# Shaping an antibody interface against a RelE/ParE family toxin

The starting design is an antibody Fv whose heavy and light chains both rest against the target, a type II toxin-antitoxin system RelE/ParE family toxin from Pseudomonadota.

Target sequence: MSRLIWSPQALLDVQRLYRFLASKNIDAAKRAVKSIRQGVKVLGQQPGVGRPVEDMEPEYREWLIDFGDSGYVAMYRIDGADVVILAVRHQREVGY

Starting design: VH: EVQLVQSGPELKKPGASVKVSCKASGYNLTDLPVNWVRQAPGQGLEWMGWIFHLLEILTYADDFKGRFVFSLDTSVSTAYLQISSLKAEDTAVYYCERGLEFDNWGQGTLVTVSS VL: DIQVTQSPSSLSASVGDRVTITCITSTDKFSIINWYQQKPGKVPKLLISGASNLQPGVPSRFSGSGSGTDFTLTISSLQPEDVATYYCLQISYNSVTFGQGTKVEIK

Structure prediction before any mutation:
């Protein structure tokens, strides 16, 4: 079982995503963050479940997290015994 | 305007406990990590750990696992540091700080532990 | 584990001198570097964020540079009010590490 680590950038991303949605619906924003938190837990148990990221080394992967009609994408890296969450974006955002 | 206002100085005997409060205003306490930083007299800054309500993260630096407990009471916008079984080496100023840029510090709380 | 080595531990210089303080980290992975000034009896003050971004209200004689594992805080012309202890801070993974500090004094 790999240790799940949140990078500073990934924490900033979640804060940004929360604030965006909270300006419209605070309850939805809380549920979105809970979905992100829960959705990445599997990466500690099964680091290989994400898809490879195009044009990056094999250690870099993306994991899709469903939320309502859309979702979030977590980019992570397998780093020995660690799984590091590098970034989080909404599916409709362009890049990281 | 963002403010972090800490509780006043504490004088304690070894073996006692102390609870330092840090009241936040001007932002939602849950939106950013709350960091705790220690500075012993004449010494440098030590990061003790953080509590980040939004992601349910609670992290203690290695030297602060055990007697140090972070908590939040969001109903009164206040973060807490509790230190149990106080020792003389716990004498220090304790700062709360918000966010990942470390740009907003509480004024510090002096905890003095003496016999 | 993240280690941050700050040098020198203290220095003494004349008003007008160029002062440099270095911060060397044990890893460059997923990190943010900040610089702080702390005057006696005061809370730390953020001077530079993200290695080089000068904060509002901070005099332009302060600058930060560096990348990877080597970072520098520079005071281009030391002033009497710059007497303080300076800290670098590395934010990496889910941990935060302060350098041990550099005490700057006037000759």
């Amino acid at each position: 079982m790999s240790r799940l680590i949140w990078s500073p950038q990934a924490l900033l991303d979640v804060q940004r995503l929360y604030r965006f949605l909270a300006s419209k619906n605070i309850d939805a924003a809380k549920r979105a963050v809970k979905s992100i938190r829960q959705g990445v837990k599997v990466l500690g148990q099964q680091p290989g479940v994400g898809r490879p990221v195009e044009d990056m080394e094999p250690e870099y992967r993306e994991w899709l997290i469903d939320f309502g009609d859309s979702g979030y994408v977590a980019m992570y890296r397998i780093d020995g015994a660690d799984v590091v969450i590098l970034a989080v974006r909404h599916q409709r955002e362009v890049g990281y | 305007e963002v403010q972090l206002v800490q509780s006043g100085p504490e004088l304690k005997k070894p073996g006692a406990s102390v609870k330092v409060s840090c009241k936040a205003s001007g932002y939602n306490l849950t939106d950013l990590p709350v960091n705790w930083v220690r500075q012993a007299p004449g010494q440098g800054l030590e990061w003790m750990g953080w509590i980040f309500h939004l992601l349910e993260i609670l992290t203690y630096a290695d030297d602060f696992k055990g007697r140090f407990v972070f908590s939040l009471d969001t109903s009164v916008s206040t973060a807490y540091l509790q230190i149990s079984s106080l020792k003389a080496e716990d004498t220090a100023v304790y700062y709360c700080e918000r966010g990942l840029e470390f740009d907003n510090w509480g004024q510090g709380t002096l905890v003095t532990v003496s016999s | 584990d993240i280690q941050v080595t700050q040098s020198p531990s203290s220095l003494s210089a004349s008003v007008g001198d160029r002062v440099t303080i270095t911060c060397i980290t044990s890893t460059d992975k997923f990190s943010i570097i900040n610089w702080y000034q702390q005057k006696p009896g005061k809370v730390p003050k953020l001077l530079i964020s993200g290695a080089s971004n000068l904060q509002p209200g901070v005099p332009s004689r302060f600058s930060g540079s560096g990348s990877g594992t080597d970072f520098t805080l520079t005071i281009s012309s030391l002033q009497p009010e710059d007497v303080a202890t300076y800290y670098c801070l590395q934010i990496s993974y889910n941990s935060v590490t302060f350098g041990q500090g550099t005490k700057v004094e006037i000759k």

Binder residues carry H: (heavy) or L: (light), and unprefixed residues belong to the target. Numbering runs sequentially along each chain.

The heavy-chain loops cover a largely helical surface that includes Leu11, Gln15, Tyr18, Val33 and Arg37, and also reach Trp6. The light-chain loops meet Pro8 and the strand residues Ile5, Val84 and Leu86.

None of these binders has been made or tested; all structures and outcomes are computed. Each candidate is compared with the reference, the best design so far.

## 1. Isoleucine in place of H:Lys29's light-chain counterpart position, L:Lys29

L:Lys29, in CDR-L1, has no stable contact with the target. If the reference acquires isoleucine here, which way is binding predicted to move?

Result: Probably nowhere, and the reference stays. Isoleucine finds no lasting partner either, so its hydrophobic surface presumably goes unused.

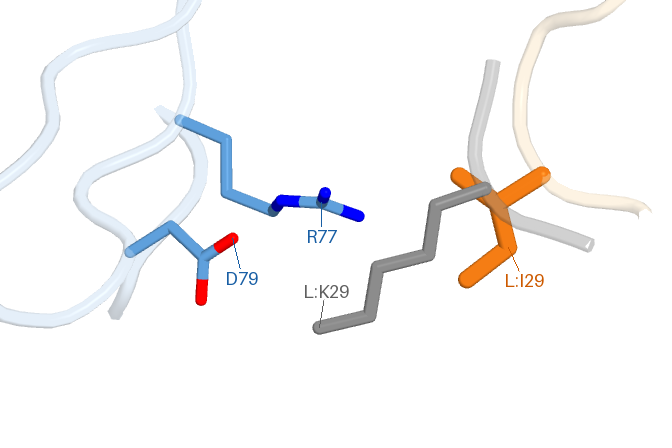
Isoleucine (orange) in place of L:Lys29 (gray), with target residues Arg77 and Asp79 (blue). The close-ups each come from a single predicted structure, whose polar contacts are dashed; the text counts only contacts that most of the models share.

## 2. Phenylalanine in place of H:Leu54

H:Leu54, in CDR-H2, lies against the helical residues Tyr18 and Val33. Is phenylalanine likely to make the binder stickier?

Result: No, it is predicted to be less sticky, so leucine stays. The ring keeps Val33 but loses Tyr18, and a backbone hydrogen bond to Arg37 appears. Elsewhere, H:Trp50 gains Pro8, L:Phe30 gains Met56 and Met75, and L:Tyr93 loses Ile5. These scattered shifts suggest that accommodating the ring disturbs the overall fit.

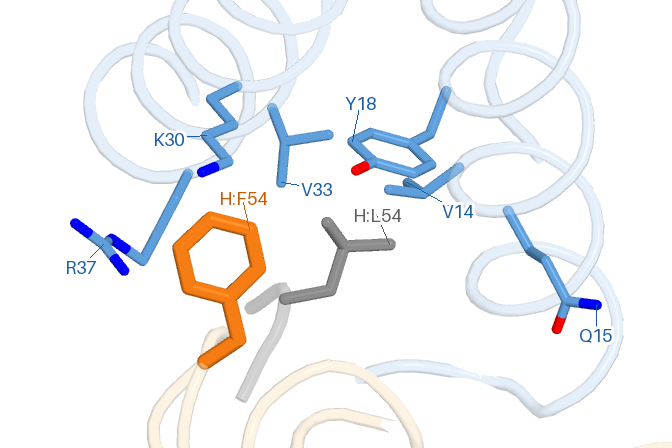
Phenylalanine in place of H:Leu54, with target Tyr18, Val33 and Arg37.

## 3. Isoleucine in place of H:Leu54, glycine in place of H:Glu56

H:Leu54 touches Tyr18 and Val33, while nearby H:Glu56 lies along Arg37 and forms a salt bridge with it. Should we expect these changes to leave binding intact or alter it?

Result: Predicted binding stays about the same, and neither change is kept. Isoleucine meets Lys30, Val33 and Lys34, while glycine only grazes Arg37. New backbone hydrogen bonds from H:Ile54 and H:Leu55 to Arg37 may offset the lost salt bridge.

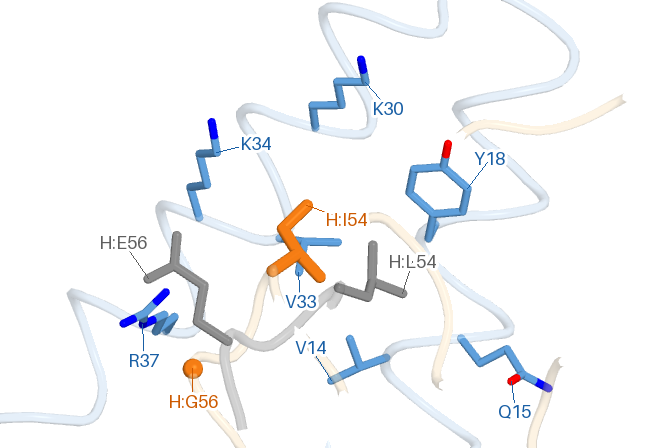
Isoleucine and glycine in place of H:Leu54 and H:Glu56, with target Lys30, Val33, Lys34 and Arg37.

## 4. Phenylalanine in place of H:Leu100, glycine in place of H:Glu101

In CDR-H3, H:Leu100 sits against Leu11 and Leu12, and H:Glu101 brushes Leu12. What is the predicted binding outcome of this pair?

Result: A reduction, so the reference stands. Phenylalanine touches the same leucines, and glycine makes no lasting contact. The contacts do not explain the drop, and neither change can be singled out.

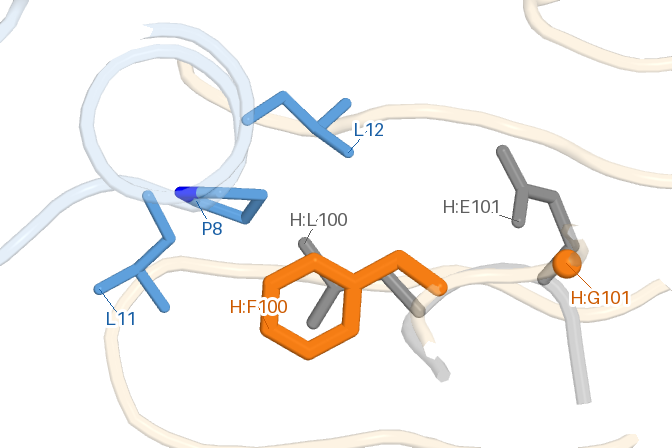
Phenylalanine and glycine in place of H:Leu100 and H:Glu101, with target Pro8, Leu11 and Leu12.

## 5. Phenylalanine in place of H:Leu55

H:Leu55, in CDR-H2, rests on the strand residue Trp6. With phenylalanine here, which direction would predicted binding take?

Result: Downward, most likely, and leucine stays. This candidate cannot be placed reliably on the target, so its contacts are unknown. The rigid ring may be too bulky for the space beside Trp6.

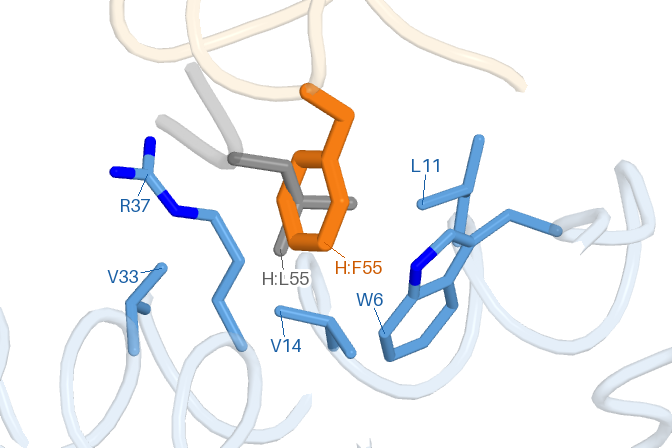
Phenylalanine in place of H:Leu55, with target Trp6, Leu11 and Val14.

## 6. Valine in place of H:Asp31, methionine in place of L:Tyr93

H:Asp31, in CDR-H1, touches Tyr18. L:Tyr93, in CDR-L3, contacts Ile5 and Val84 and hydrogen-bonds to Asp79. Are these changes likely to make the binder stickier?

Result: No, predicted binding is essentially unchanged, and neither is kept. Valine still meets Tyr18, and methionine still meets Ile5 and Val84. The lost bond to Asp79 may be worth little, although the two changes could offset each other.

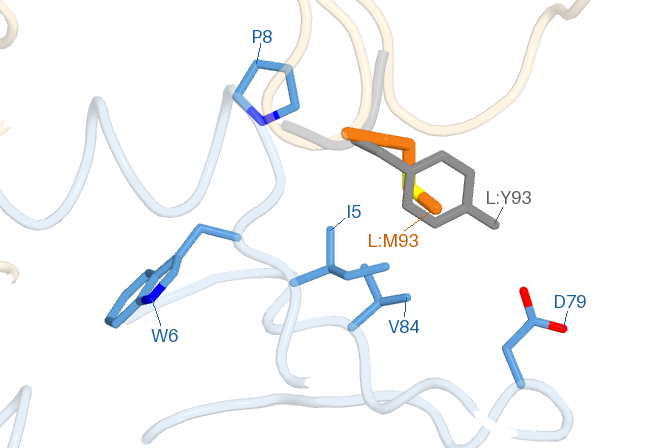
Methionine in place of L:Tyr93, with target Ile5, Asp79 and Val84.

## 7. Phenylalanine in place of L:Tyr93

L:Tyr93 lies against Ile5 and Val84, and this change removes its hydroxyl, the natural partner for Asp79. Should we expect binding to hold or shift?

Result: It is predicted to hold, and the reference remains. Phenylalanine touches Ser7 and Val84, while H:Glu101 gains a hydrogen bond to Gln15. The bond to Asp79 again looks dispensable.

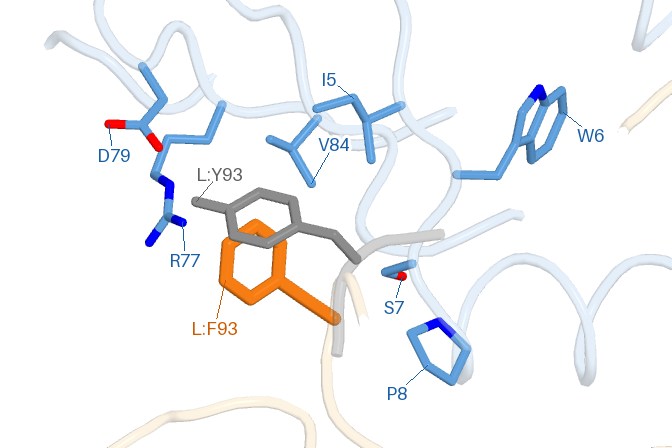
Phenylalanine in place of L:Tyr93, with target Ser7, Asp79 and Val84.

## 8. Glutamate in place of H:Asp31, histidine in place of L:Phe30

H:Asp31 touches Tyr18, and L:Phe30, in CDR-L1, covers Val84 and Leu86. What is the computed effect of this pair on binding?

Result: An improvement, and both changes enter the reference. Glutamate keeps the Tyr18 contact and adds a hydrogen bond to it, plausibly through its longer reach. Histidine retains Leu86 but leaves Val84. This comparison cannot divide the credit between them.

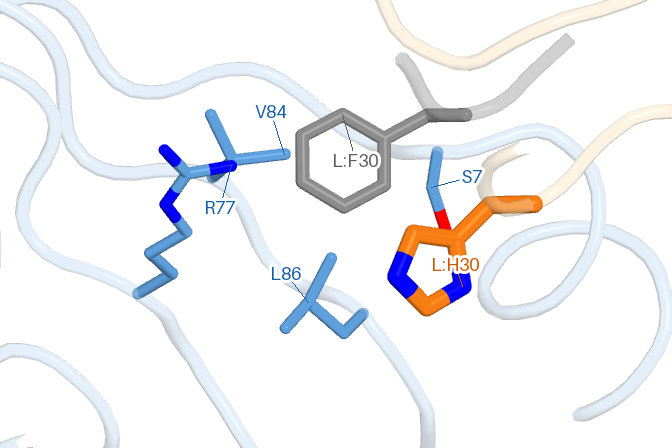
Histidine in place of L:Phe30, with target Arg77, Val84 and Leu86.

## 9. Lysine in place of H:Leu55

In the new reference, H:Leu55 nestles against Trp6 and Val14. If it becomes lysine, which way is binding expected to move?

Result: Sharply downward, so leucine stays. No trustworthy bound arrangement emerges. A likely reason is the cost of pulling a charged group out of water and into hydrophobic surroundings. Since phenylalanine also fares worse, both shape and polarity seem to matter.

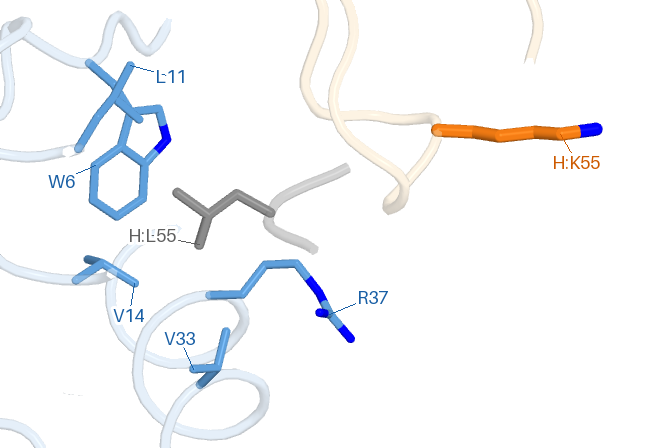
Lysine in place of H:Leu55, laid onto the earlier design's pose, with target Trp6, Val14 and Arg37.

## 10. Tyrosine in place of H:Leu54

H:Leu54 contacts Tyr18 and Val33 and now has a backbone hydrogen bond to Arg37. Is tyrosine likely to make the binder stickier?

Result: No, it is modelled as less sticky and is not kept. Tyrosine preserves Val33 and the backbone bond but trades Tyr18 for Lys30. The isoleucine candidate also loses Tyr18, without a net penalty, so aromatic bulk seems the better explanation.

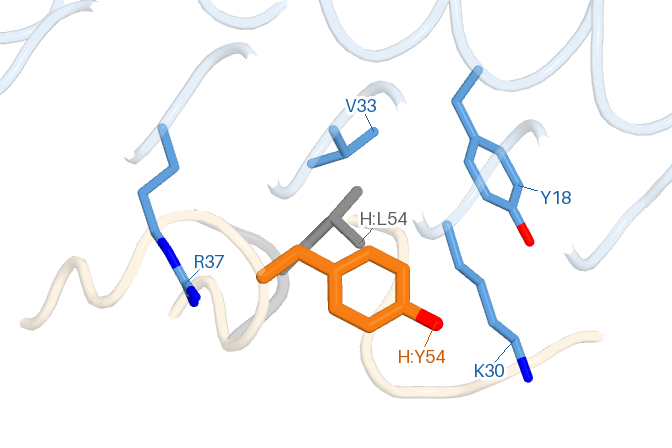
Tyrosine in place of H:Leu54, with target Tyr18, Lys30, Val33 and Arg37.

## 11. Glutamine in place of H:Glu31

H:Glu31 leans on Tyr18 and hydrogen-bonds to it. Should we expect glutamine, similar in length but neutral, to leave binding intact or change it?

Result: Predicted binding changes for the worse, and glutamate stays. Glutamine touches Tyr18 without the hydrogen bond, while H:Leu100 gains Pro8. A carboxylate with enough reach may be the better acceptor for the tyrosine hydroxyl, which supports a role for glutamate in candidate 8.

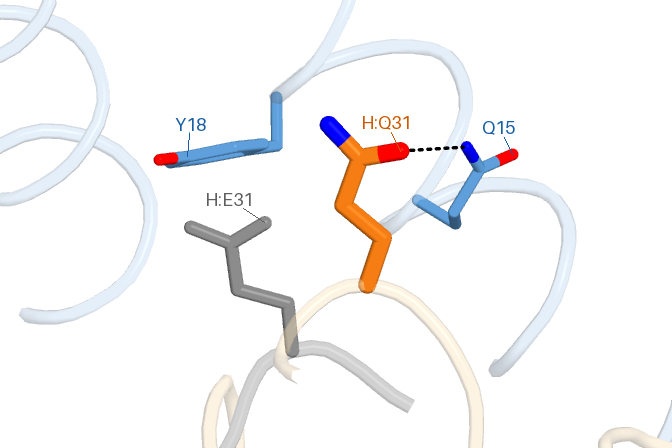
Glutamine in place of H:Glu31, with target Gln15 and Tyr18.

## 12. Lysine in place of H:Leu54

H:Leu54 lies against Tyr18 and Val33, with a backbone bond to Arg37. What is the predicted binding outcome of lysine here?

Result: A large reduction, so leucine remains. The modelled placement is too uncertain to give contacts. Lys30, Lys34 and Arg37 border this hydrophobic patch, so another positive charge probably faces repulsion as well as poor hydration.

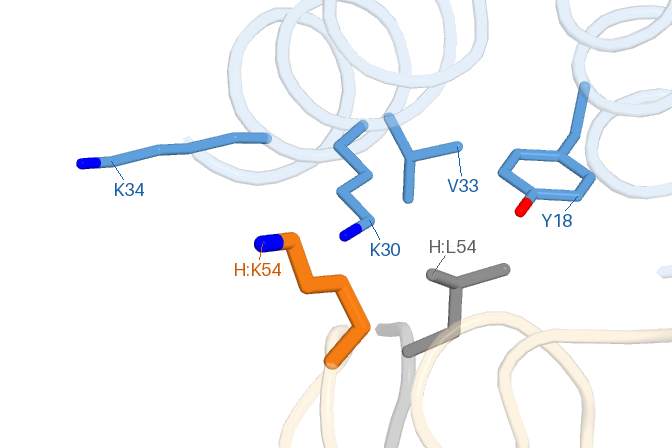
Lysine in place of H:Leu54, with target Tyr18, Lys30, Val33 and Lys34.

## 13. Isoleucine in place of L:Ser92

L:Ser92, in CDR-L3, only skims Pro8. If the reference acquires isoleucine here, where would predicted binding go?

Result: Probably nowhere, and serine stays. Isoleucine makes no consistent contact, suggesting that it adds little to the interface. Elsewhere, H:Leu100 gains Pro8, L:Lys29 forms a salt bridge with Asp79 and L:Tyr93 loses Ser7, with no evident net benefit.

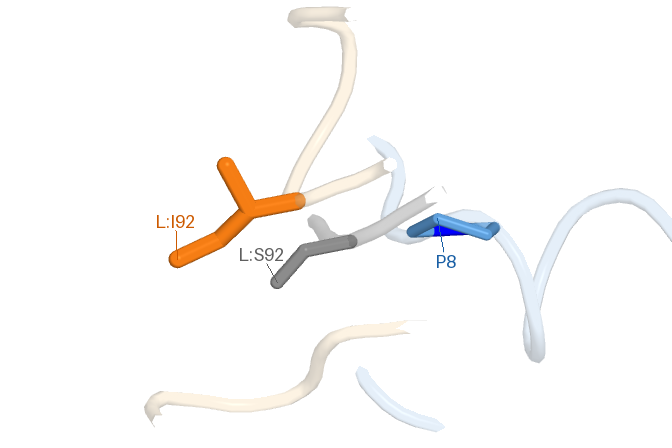
Isoleucine in place of L:Ser92, with target Pro8.

## 14. Tyrosine in place of H:Leu32

H:Leu32, in CDR-H1, rests against the helical residue Gln15. Is tyrosine likely to make the binder stickier?

Result: Yes, it is predicted to be stickier, and tyrosine joins the reference. It hydrogen-bonds to Arg19, while H:Glu31 gains a backbone hydrogen bond to Gln15. This polar stretch of helix appears to suit a long side chain with a hydroxyl tip better than a purely hydrophobic one.

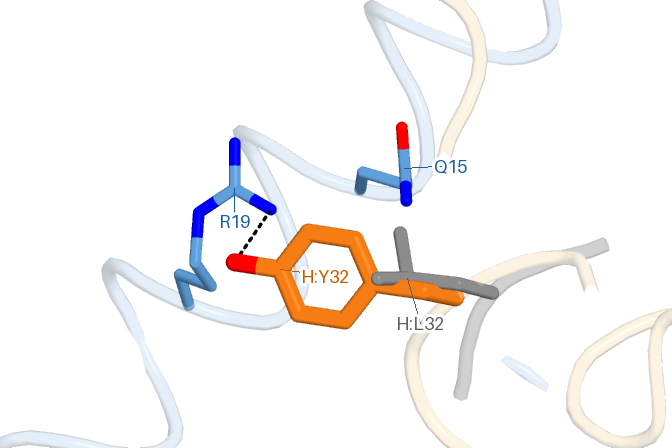
Tyrosine in place of H:Leu32, with target Gln15 and Arg19.

## 15. Proline in place of L:Tyr93

L:Tyr93 now touches Ile5, Ser7 and Val84. Should we expect proline to leave binding intact or change it?

Result: Predicted binding changes for the better, and proline is carried forward. It fits against Ser7, Pro8 and Val84. L:His30 gains a hydrogen bond to Arg77, and the positive L:Lys29 no longer sits close to that arginine. Since the methionine and phenylalanine candidates show no gain, proline's compactness or backbone rigidity may be what lets the light chain settle.

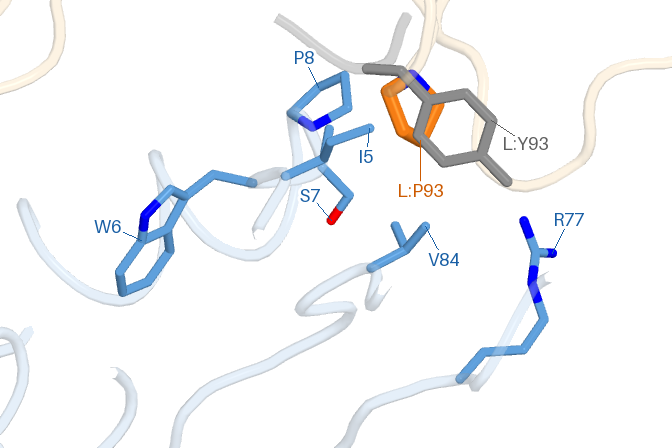
Proline in place of L:Tyr93, with target Ser7, Pro8, Arg77 and Val84.

## 16. Arginine in place of L:Ser92

L:Ser92 still makes only glancing contact with Pro8. What is the expected binding outcome of arginine here?

Result: No meaningful shift, and serine stays. Arginine also just brushes Pro8. As with isoleucine, the side chain seems to lie too far toward the edge of the interface to matter.

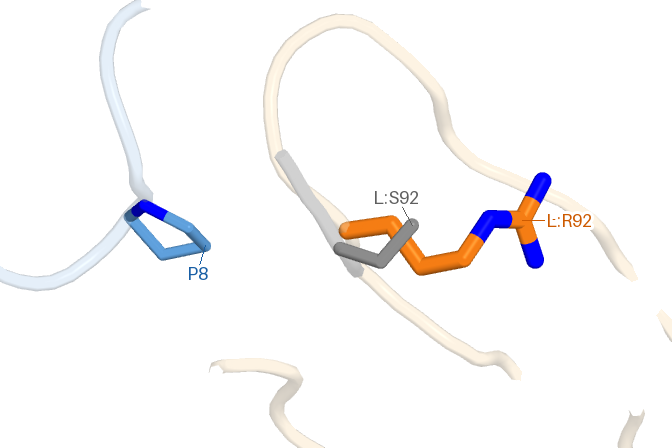
Arginine in place of L:Ser92, with target Pro8.

## What this target wants from a binder

The best design is candidate 15, which carries H:Glu31, H:Tyr32, L:His30 and L:Pro93. It is predicted to bind far better than the start, and its interface is modelled with confidence.

Final design: VH: EVQLVQSGPELKKPGASVKVSCKASGYNLTEYPVNWVRQAPGQGLEWMGWIFHLLEILTYADDFKGRFVFSLDTSVSTAYLQISSLKAEDTAVYYCERGLEFDNWGQGTLVTVSS VL: DIQVTQSPSSLSASVGDRVTITCITSTDKHSIINWYQQKPGKVPKLLISGASNLQPGVPSRFSGSGSGTDFTLTISSLQPEDVATYYCLQISPNSVTFGQGTKVEIK

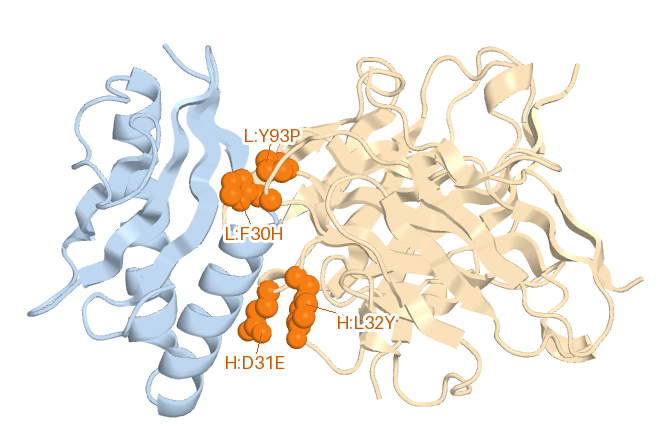
The final complex, with the target pale blue, the binder pale orange and side chains that differ from the start as orange spheres.

The predictions favor a hydrophobic center with branched aliphatic side chains: H:Leu54 against Tyr18 and Val33, H:Leu55 against Trp6 and Val14, and H:Leu100 against Pro8 and Leu11. H:Trp50 and H:Phe52 also cover Leu11, H:Ile57 meets Trp6, and L:Ile32 and L:Ile91 meet Pro8, although no candidate varies these five.

Around that center, they favor polar partners with suitable reach. These are glutamate at H:31 beside Tyr18, though its hydrogen bond in the final model is a backbone one to Gln15, and tyrosine at H:32 for Arg19. L:His30 bonds to Arg77 and H:Glu56 pairs with Arg37, but neither contribution is isolated. Compact proline is preferred at L:93, while the changes tried at L:29 and L:92 make little difference.

The predictions argue against phenylalanine at H:100 combined with glycine at H:101, against aromatic rings at H:54 or H:55, and most strongly against lysine at either of those two CDR-H2 positions.